Designing a minibinder against a bacterial GIY-YIG domain

The target was a bacterial protein containing a GIY-YIG domain, possibly shown here as that domain alone. Its site combined a helix bearing aromatic side chains with neighboring strands and arginine-rich loops.

Target sequence: MPAWFYVLRLRSRKLYLGSTRSKLQRYADHFSGRGCKTTRADPPIAVVYEEEFQTYKEAFRRERQVKRWTRAKKETLICGAFGELKRLARRRKKC

Starting binder, 65 residues in three helices: SAEELRALMRRLYEEEKKKLPEGEGLRELERAYEIHEAAFAKAVKKGGDLERVVKSFEEFLKEQQ

Folding the sequences together gives this model.
Amino acid sequence: MPAWFYVLRLRSRKLYLGSTRSKLQRYADHFSGRGCKTTRADPPIAVVYEEEFQTYKEAFRRERQVKRWTRAKKETLICGAFGELKRLARRRKKC
Amino acid sequence: SAEELRALMRRLYEEEKKKLPEGEGLRELERAYEIHEAAFAKAVKKGGDLERVVKSFEEFLKEQQ
Repeated sequence: MPAWFYVLRLRSRKLYLGSTRSKLQRYADHFSGRGCKTTRADPPIAVVYEEEFQTYKEAFRRERQVKRWTRAKKETLICGAFGELKRLARRRKKC
Repeated sequence: SAEELRALMRRLYEEEKKKLPEGEGLRELERAYEIHEAAFAKAVKKGGDLERVVKSFEEFLKEQQ
């Protein structure tokens, strides 16, 4: 049964990390203000990253792992460029 | 009204779509519109804040620039 780790860009520019078995329902909840207190108070504007796993446990483990990363490393993951990590130190990232 | 707000969101989408060159930008725009439309539909069904959904889509479009 598939599950996903996902990242939302919030209106404040902050990132929200989560895991779900049900992308469509979870995204609709977040974007309509029904997902959680955090995304209700700071509305999401985009889903900027998704990663599929075979189980929810794996998706949640990935969420916990990425939560520990610096903001710069999270932004590099979102950009999808394997070499972009080394460029972030000098200029604003555009994605 | 809900119909007016939905039409506004559709119009904003169509106008932005015309400005984009081909490639990854179009896919991201299409996906964002689909997600915001699904959220809009849920807000209509559950009595949520429709203007909040449209505002978030507007903010997404600002980020594309």

The structures and binding effects below, however plausible, were all computed and never measured. Each mutant was compared with the parent sequence, meaning the best design up to that point. Substituted residues always belong to the binder.

1. The first mutant was R31→E/H36→F/E59→D. R31 had formed a salt bridge with target E50, while H36 lay against target F31 and E59 against target R11. Predicted binding strength fell far below the parent's, and no reliable placement emerged. Turning a salt bridge into two facing carboxylates was a plausible cause, though not an isolated one.

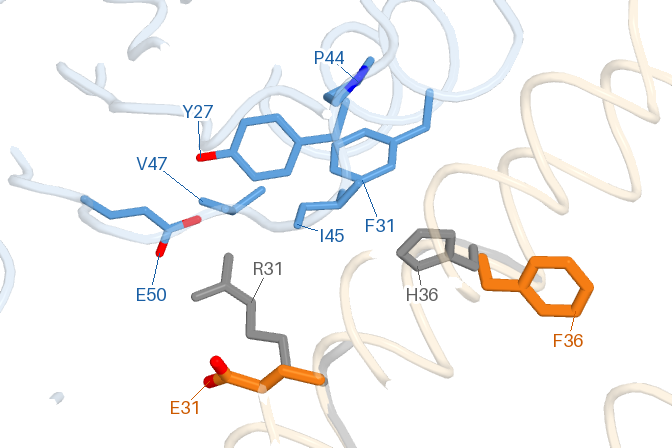
R31→E/H36→F near target Y27, F31 and E50, with old side chains gray, new ones orange and target residues blue. Throughout, dashed lines are the polar contacts of just the one model drawn; the discussion ignores those that don't recur across predictions.

2. In R31→W/A39→D/S56→E, R31 had paired with target E50, A39 had rested on target F31 and S32, and S56 had hydrogen-bonded to target R11 and the P44 backbone. The predicted effect was strongly unfavorable, leaving the binding mode uncertain. Aspartate may have suited the aromatic surface poorly, since burying a charge costs hydration.

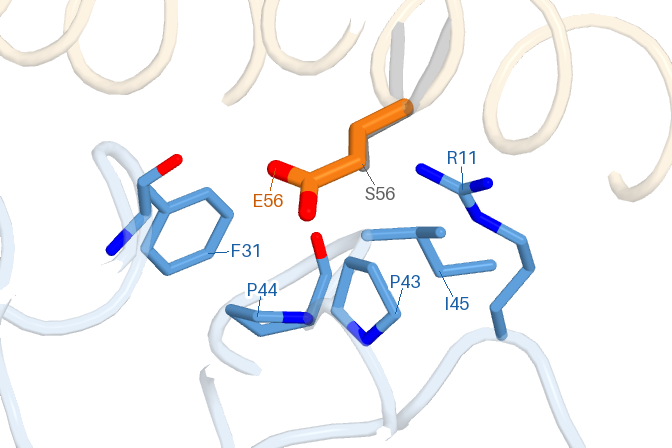
S56→E near target R11, P43 and P44.

3. R52→H/S56→K/E59→K altered helix 3, where R52 had hydrogen-bonded to the backbone of target T39 and R40, and S56 and E59 had met target R11. The computed verdict was a severely impaired binder with no dependable docking. Histidine lacks arginine's reach, and the lysines may have been repelled by target R11.

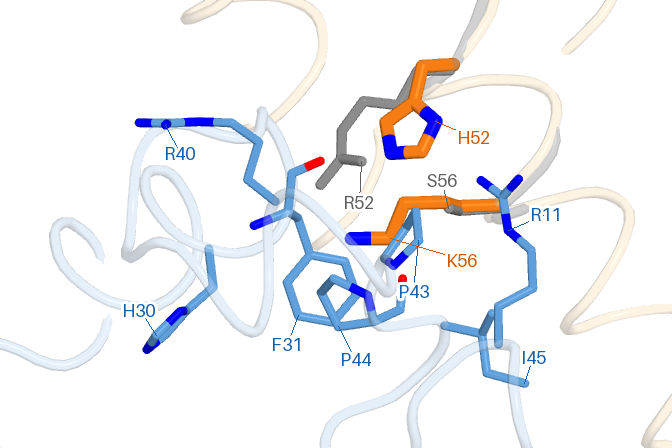
R52→H/S56→K near target R11, R40 and P44.

4. K46→R/G47→A changed the end of helix 2 and the following loop. K46 had leaned on target R34, which G47 only grazed. Binding was predicted to decrease sharply, and the complex became uncertain. The old contacts did not explain so large a loss, although glycine can adopt turn geometries that alanine resists.

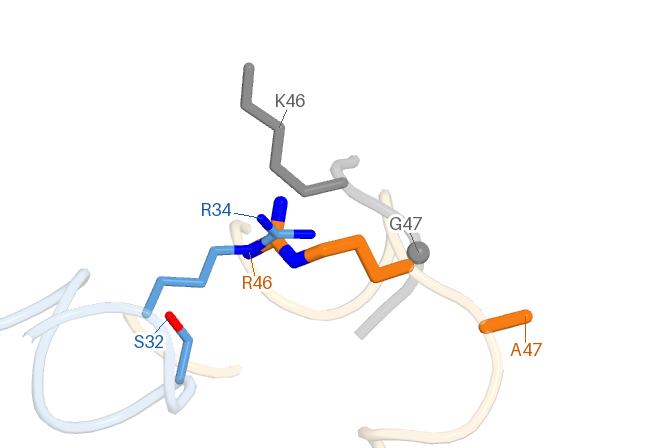
K46→R/G47→A near target S32 and R34.

5. In I35→M/S56→E, I35 had nestled among target Y27, F31 and V47, and S56 had bonded to target R11 and P44. Modelled binding was far weaker than the parent's, without a trustworthy arrangement. Methionine preserved hydrophobicity, so suspicion fell more on glutamate crowding the target backbone, but the two were not separated.

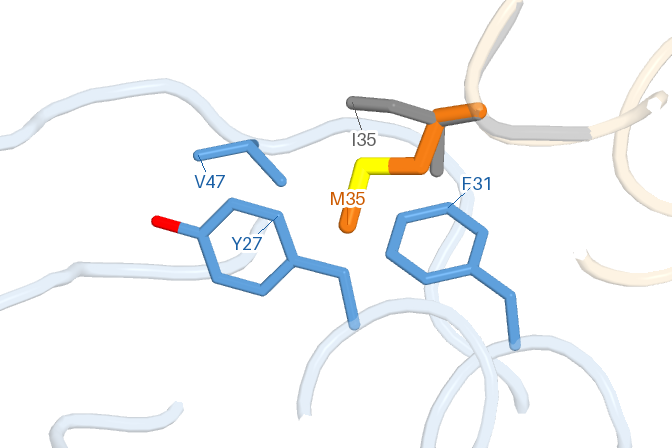
I35→M near target Y27, F31 and V47.

6. E59→P/F60→V replaced residues that had touched target R11 and A46, respectively. The expected effect on binding was very unfavorable, and the binder found no convincing position. Proline cannot donate a helical backbone hydrogen bond and valine fills less space than phenylalanine, so either might have unsettled helix 3.

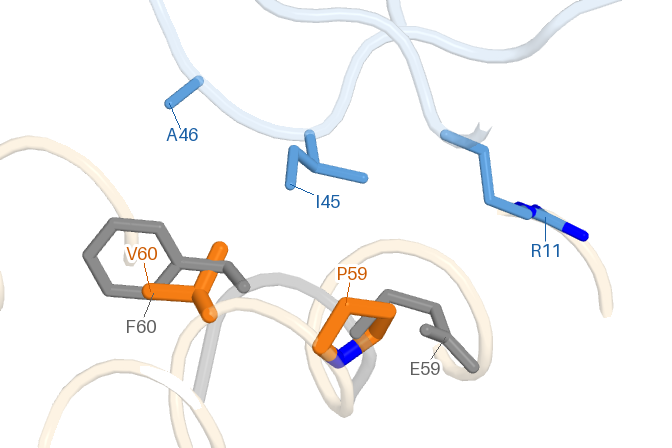
E59→P/F60→V near target R11, I45 and A46.

7. In K42→I/K46→R/S56→D, K42 had formed a salt bridge with target D29, both lysines had touched target R34, and S56 had bonded to target R11 and P44. This was predicted to be a badly impaired binder, with no credible docking. Isoleucine could not maintain the salt bridge, and aspartate may have sat poorly beside a backbone carbonyl.

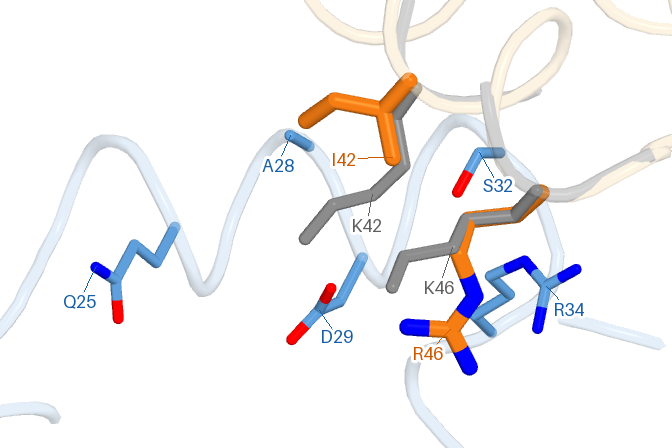
K42→I/K46→R near target D29, S32 and R34.

8. R31→E/H36→F again replaced the partners of target E50 and F31, this time retaining E59. Computed binding decreased steeply, and the placement was again unreliable. E59→D had therefore not been necessary for the first mutant's loss. Charge repulsion at position 31 and ring bulk at 36 both remained possible causes.

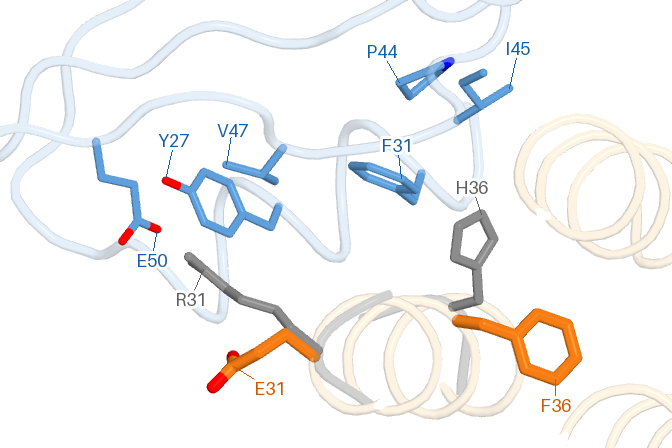
R31→E/H36→F near target F31, V47 and E50.

9. In I35→P/E59→R, I35 had covered target Y27, F31 and V47, and E59 had adjoined target R11. Predicted binding strength was much lower than the parent's, with no well-defined complex. Proline probably distorted helix 2 at its hydrophobic contact, while the new arginine may have repelled the target's own.

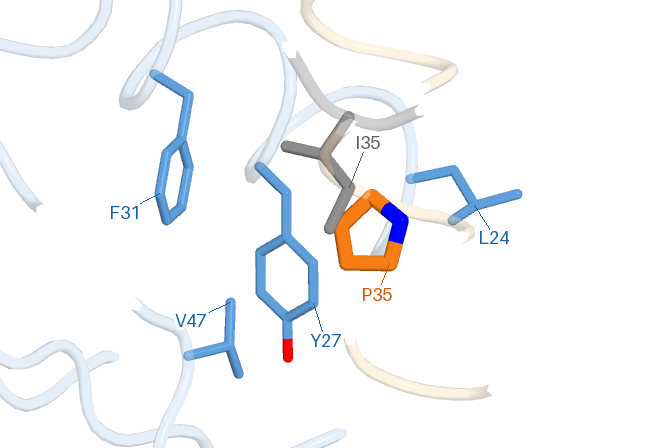
I35→P near target Y27, F31 and V47.

10. In L26→A/K42→A/S56→E, L26 had made no lasting target contact, K42 had paired with target D29, and S56 had bonded to target R11 and P44. The modelled effect was highly unfavorable, and the docking was unresolved. Alanine could not form the salt bridge, but the recurring S56→E was equally suspect.

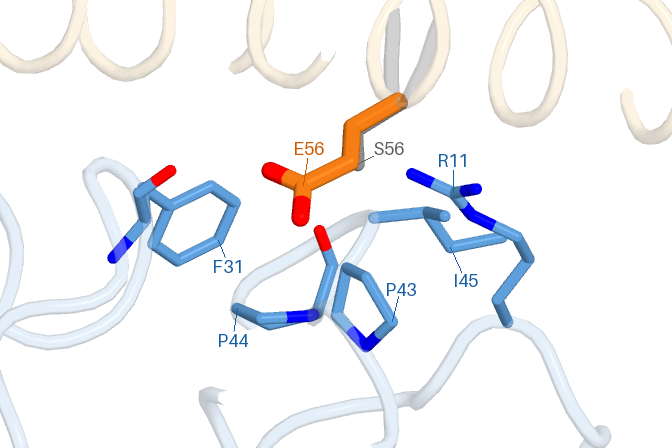
S56→E near target R11, F31 and P44.

11. In K46→L/K55→R/E63→G, K46 had touched target R34 and K55 target R11, while E63 had bridged to target R13 and lain against target I45. The prediction was a plainly impaired binder. L46 still touched target R34, R55 held a like charge near target R11, and G63 lost contact. The missing salt bridge and glycine's poor helix propensity likely contributed.

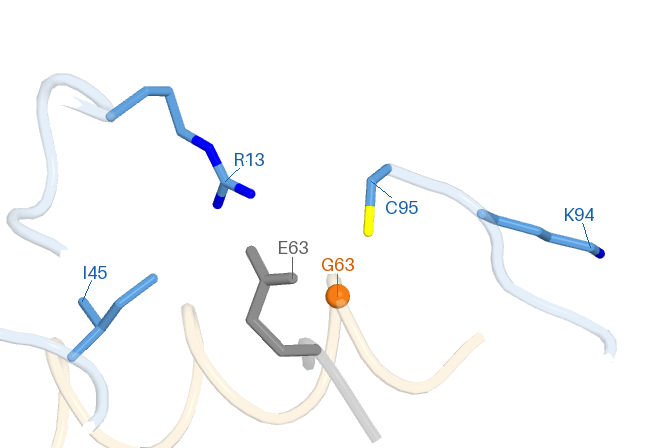
E63→G near target R13 and I45.

12. R31→D/S56→E/E59→S replaced the partner of target E50 and two neighbors of target R11. A large decrease in binding was predicted, and no arrangement could be trusted. The mutant repeated two suspect features, an acid facing target E50 and a larger residue at 56, without distinguishing them.

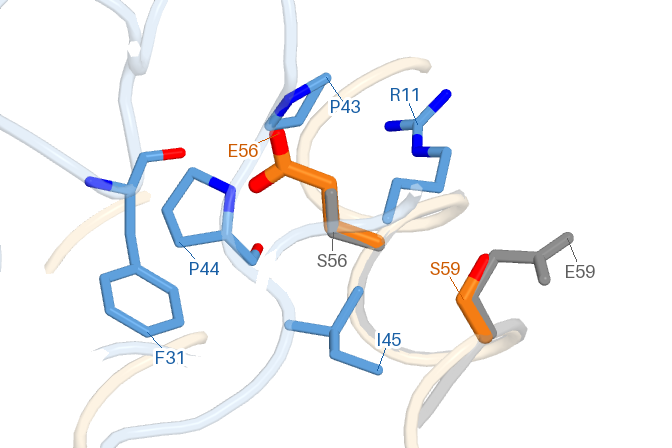
S56→E/E59→S near target R11, P44 and I45.

13. In H36→W/S56→W, H36 had contacted target F31, and S56 had bonded to target R11 and P44. Expected binding strength lay far below the parent's, with no settled position. The bulky rings probably did not fit. Acidic, basic and aromatic replacements at 56 had all accompanied large losses, suggesting limited room there.

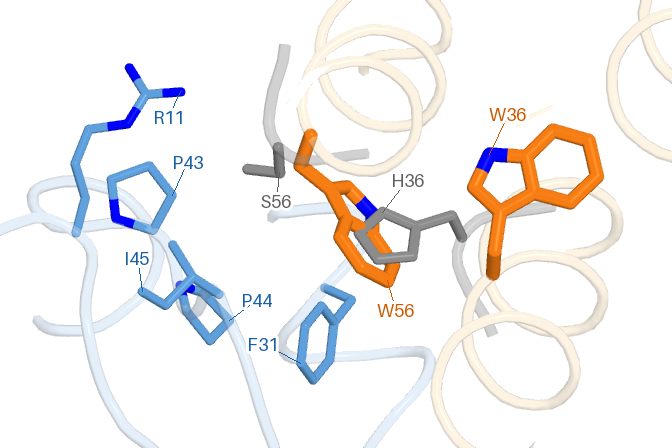
H36→W/S56→W near target R11, F31 and P44.

14. In H36→M/K55→E/Q64→L, H36 had touched target F31, K55 had lain beside target R11, and Q64 had made no regular contact. The predicted effect was favorable, and this mutant became the parent sequence. M36 kept the contact with target F31, E55 formed a salt bridge with target R11, and L64 stayed clear. Binder R52 gained contact with target S32, and E59 moved from target R11 to I45. The new charge pair and methionine's flexible fit were plausible reasons, but neither was tested alone.

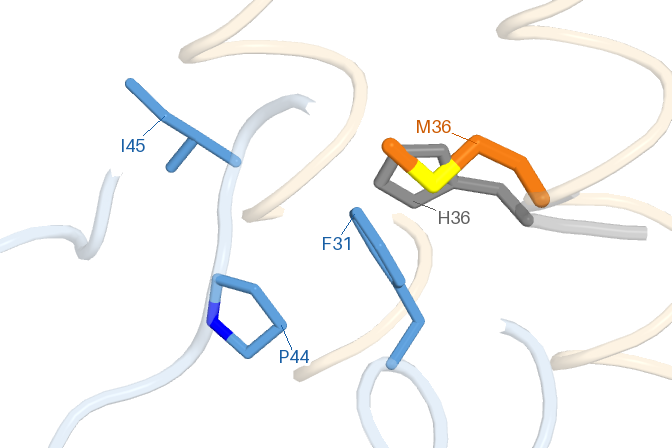
H36→M near target F31, P44 and I45.

15. In E24→R/R31→F/A39→P, E24 had lacked a stable contact, R31 had paired with target E50, and A39 had sat against target A28, F31 and S32. The computed verdict was a greatly impaired binder whose placement was doubtful. Phenylalanine could not supply the salt bridge, and proline probably disrupted helix 2 where it closely approached the target.

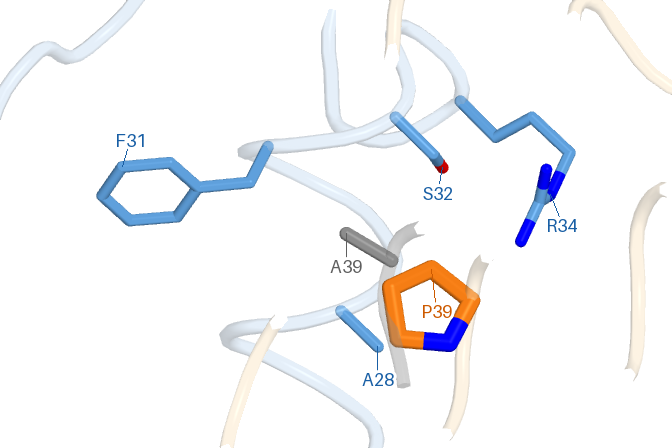
A39→P near target A28, F31 and S32.

16. In A43→W/R52→M, A43 had only brushed target S32, whereas R52 had hydrogen-bonded to the backbone of target H30, F31, T39 and R40. Modelled binding decreased drastically, without a dependable complex. Methionine lacks arginine's hydrogen-bond donors, which may have anchored this region, though tryptophan could also have obstructed the approach.

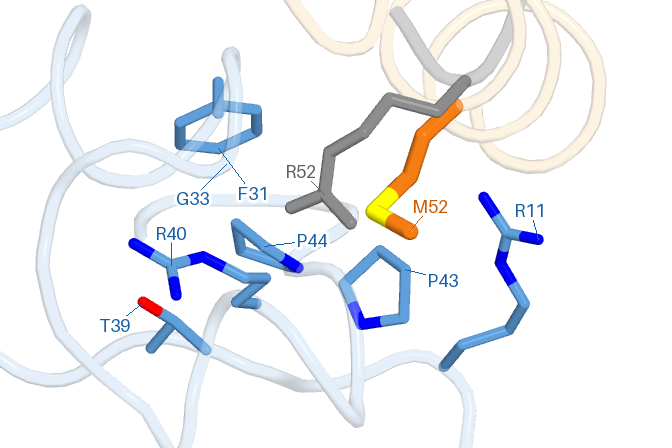
R52→M near target F31, T39 and R40.

17. E16→R/D49→S changed helix 1 and a loop, where neither residue had made a persistent target contact. Predicted binding strength was higher than the parent's, and this mutant became the new parent sequence. Neither replacement gained a lasting contact, and binder R52 lost its bond to the target H30 backbone. The contacts did not explain the gain.

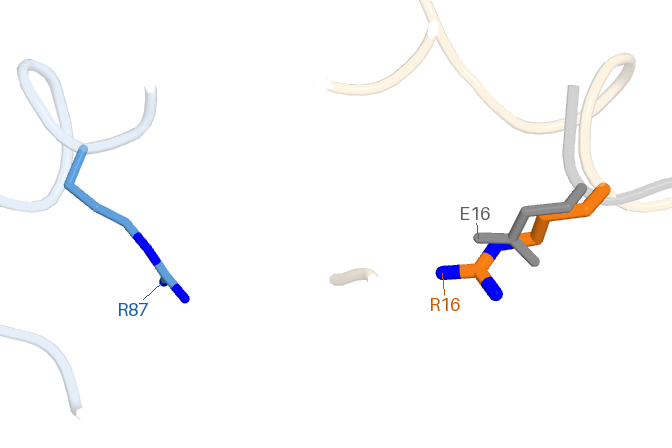
E16→R shown with target R87.

18. In K42→Q/V53→I, K42 had bridged to target D29 and touched target A28, S32 and R34, while V53 had skimmed target F31 and S32. The predicted effect was roughly neutral, so the parent was retained. The binder shifted, with Q42 hydrogen-bonding to target Q25 and I53 settling on target F31 and S32. Binder I35 lost target Y27 and F31, and E34 lost target L24. Gains apparently offset losses, so the salt bridge seemed dispensable in this arrangement.

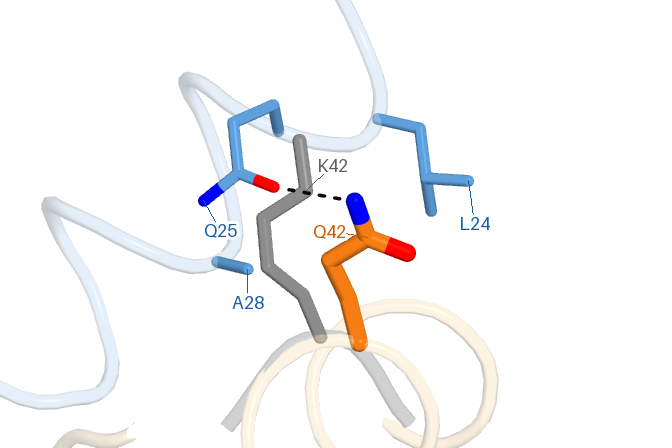
K42→Q near target L24, Q25 and A28.

19. In G25→V/M36→H/K42→E, G25 had made no regular contact, M36 had rested on target F31, and K42 had paired with target D29. The prediction was a severely impaired binder, and the parent stood. V25 stayed clear, H36 still touched target F31, and E42 hydrogen-bonded to target Q25. Binder E34 and A38 lost target L24, and A39 lost target F31. Repulsion between E42 and target D29 may have displaced the helix, but the other substitutions could have contributed.

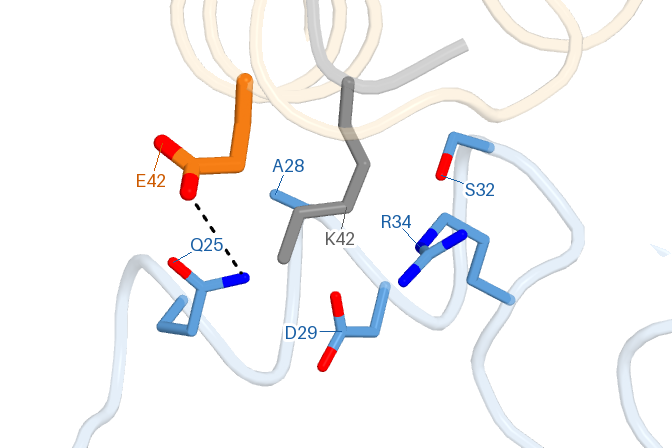
K42→E near target Q25, A28 and D29.

The best design was mutant 17, carrying E16→R/H36→M/D49→S/K55→E/Q64→L. It was predicted to bind far better than the starting design, through a confidently modelled interface.

Final sequence: SAEELRALMRRLYEERKKKLPEGEGLRELERAYEIMEAAFAKAVKKGGSLERVVESFEEFLKELQ

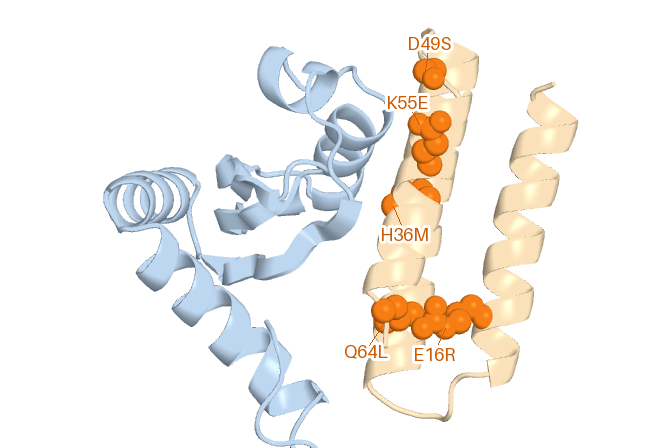
The final complex, with the target pale blue, the binder pale orange and side chains differing from the start as orange spheres.

The predictions favored a hydrophobic center on helix 2, with binder I35 against target Y27 and F31, and flexible M36 and small A39 also meeting target F31. Binder E34 and A38 covered target L24. Around this center they favored complementary charges: binder R31 with target E50, E55 with target R11, E63 with target R13, and K42 with target D29, although that last pair could be traded for other contacts. Hydrogen bonds completed the interface, with long binder R52 reaching the target T39 and R40 backbone, small S56 meeting the P44 backbone, and the binder backbone at K46 and G47 holding target R34.

The predictions disfavored prolines in the contacting helices, acids at binder positions 31 and 42, large rings at 36, anything bigger than serine at 56, and loss of R52 or E63. Every mutant combined substitutions, so these preferences remained inferences rather than isolated effects.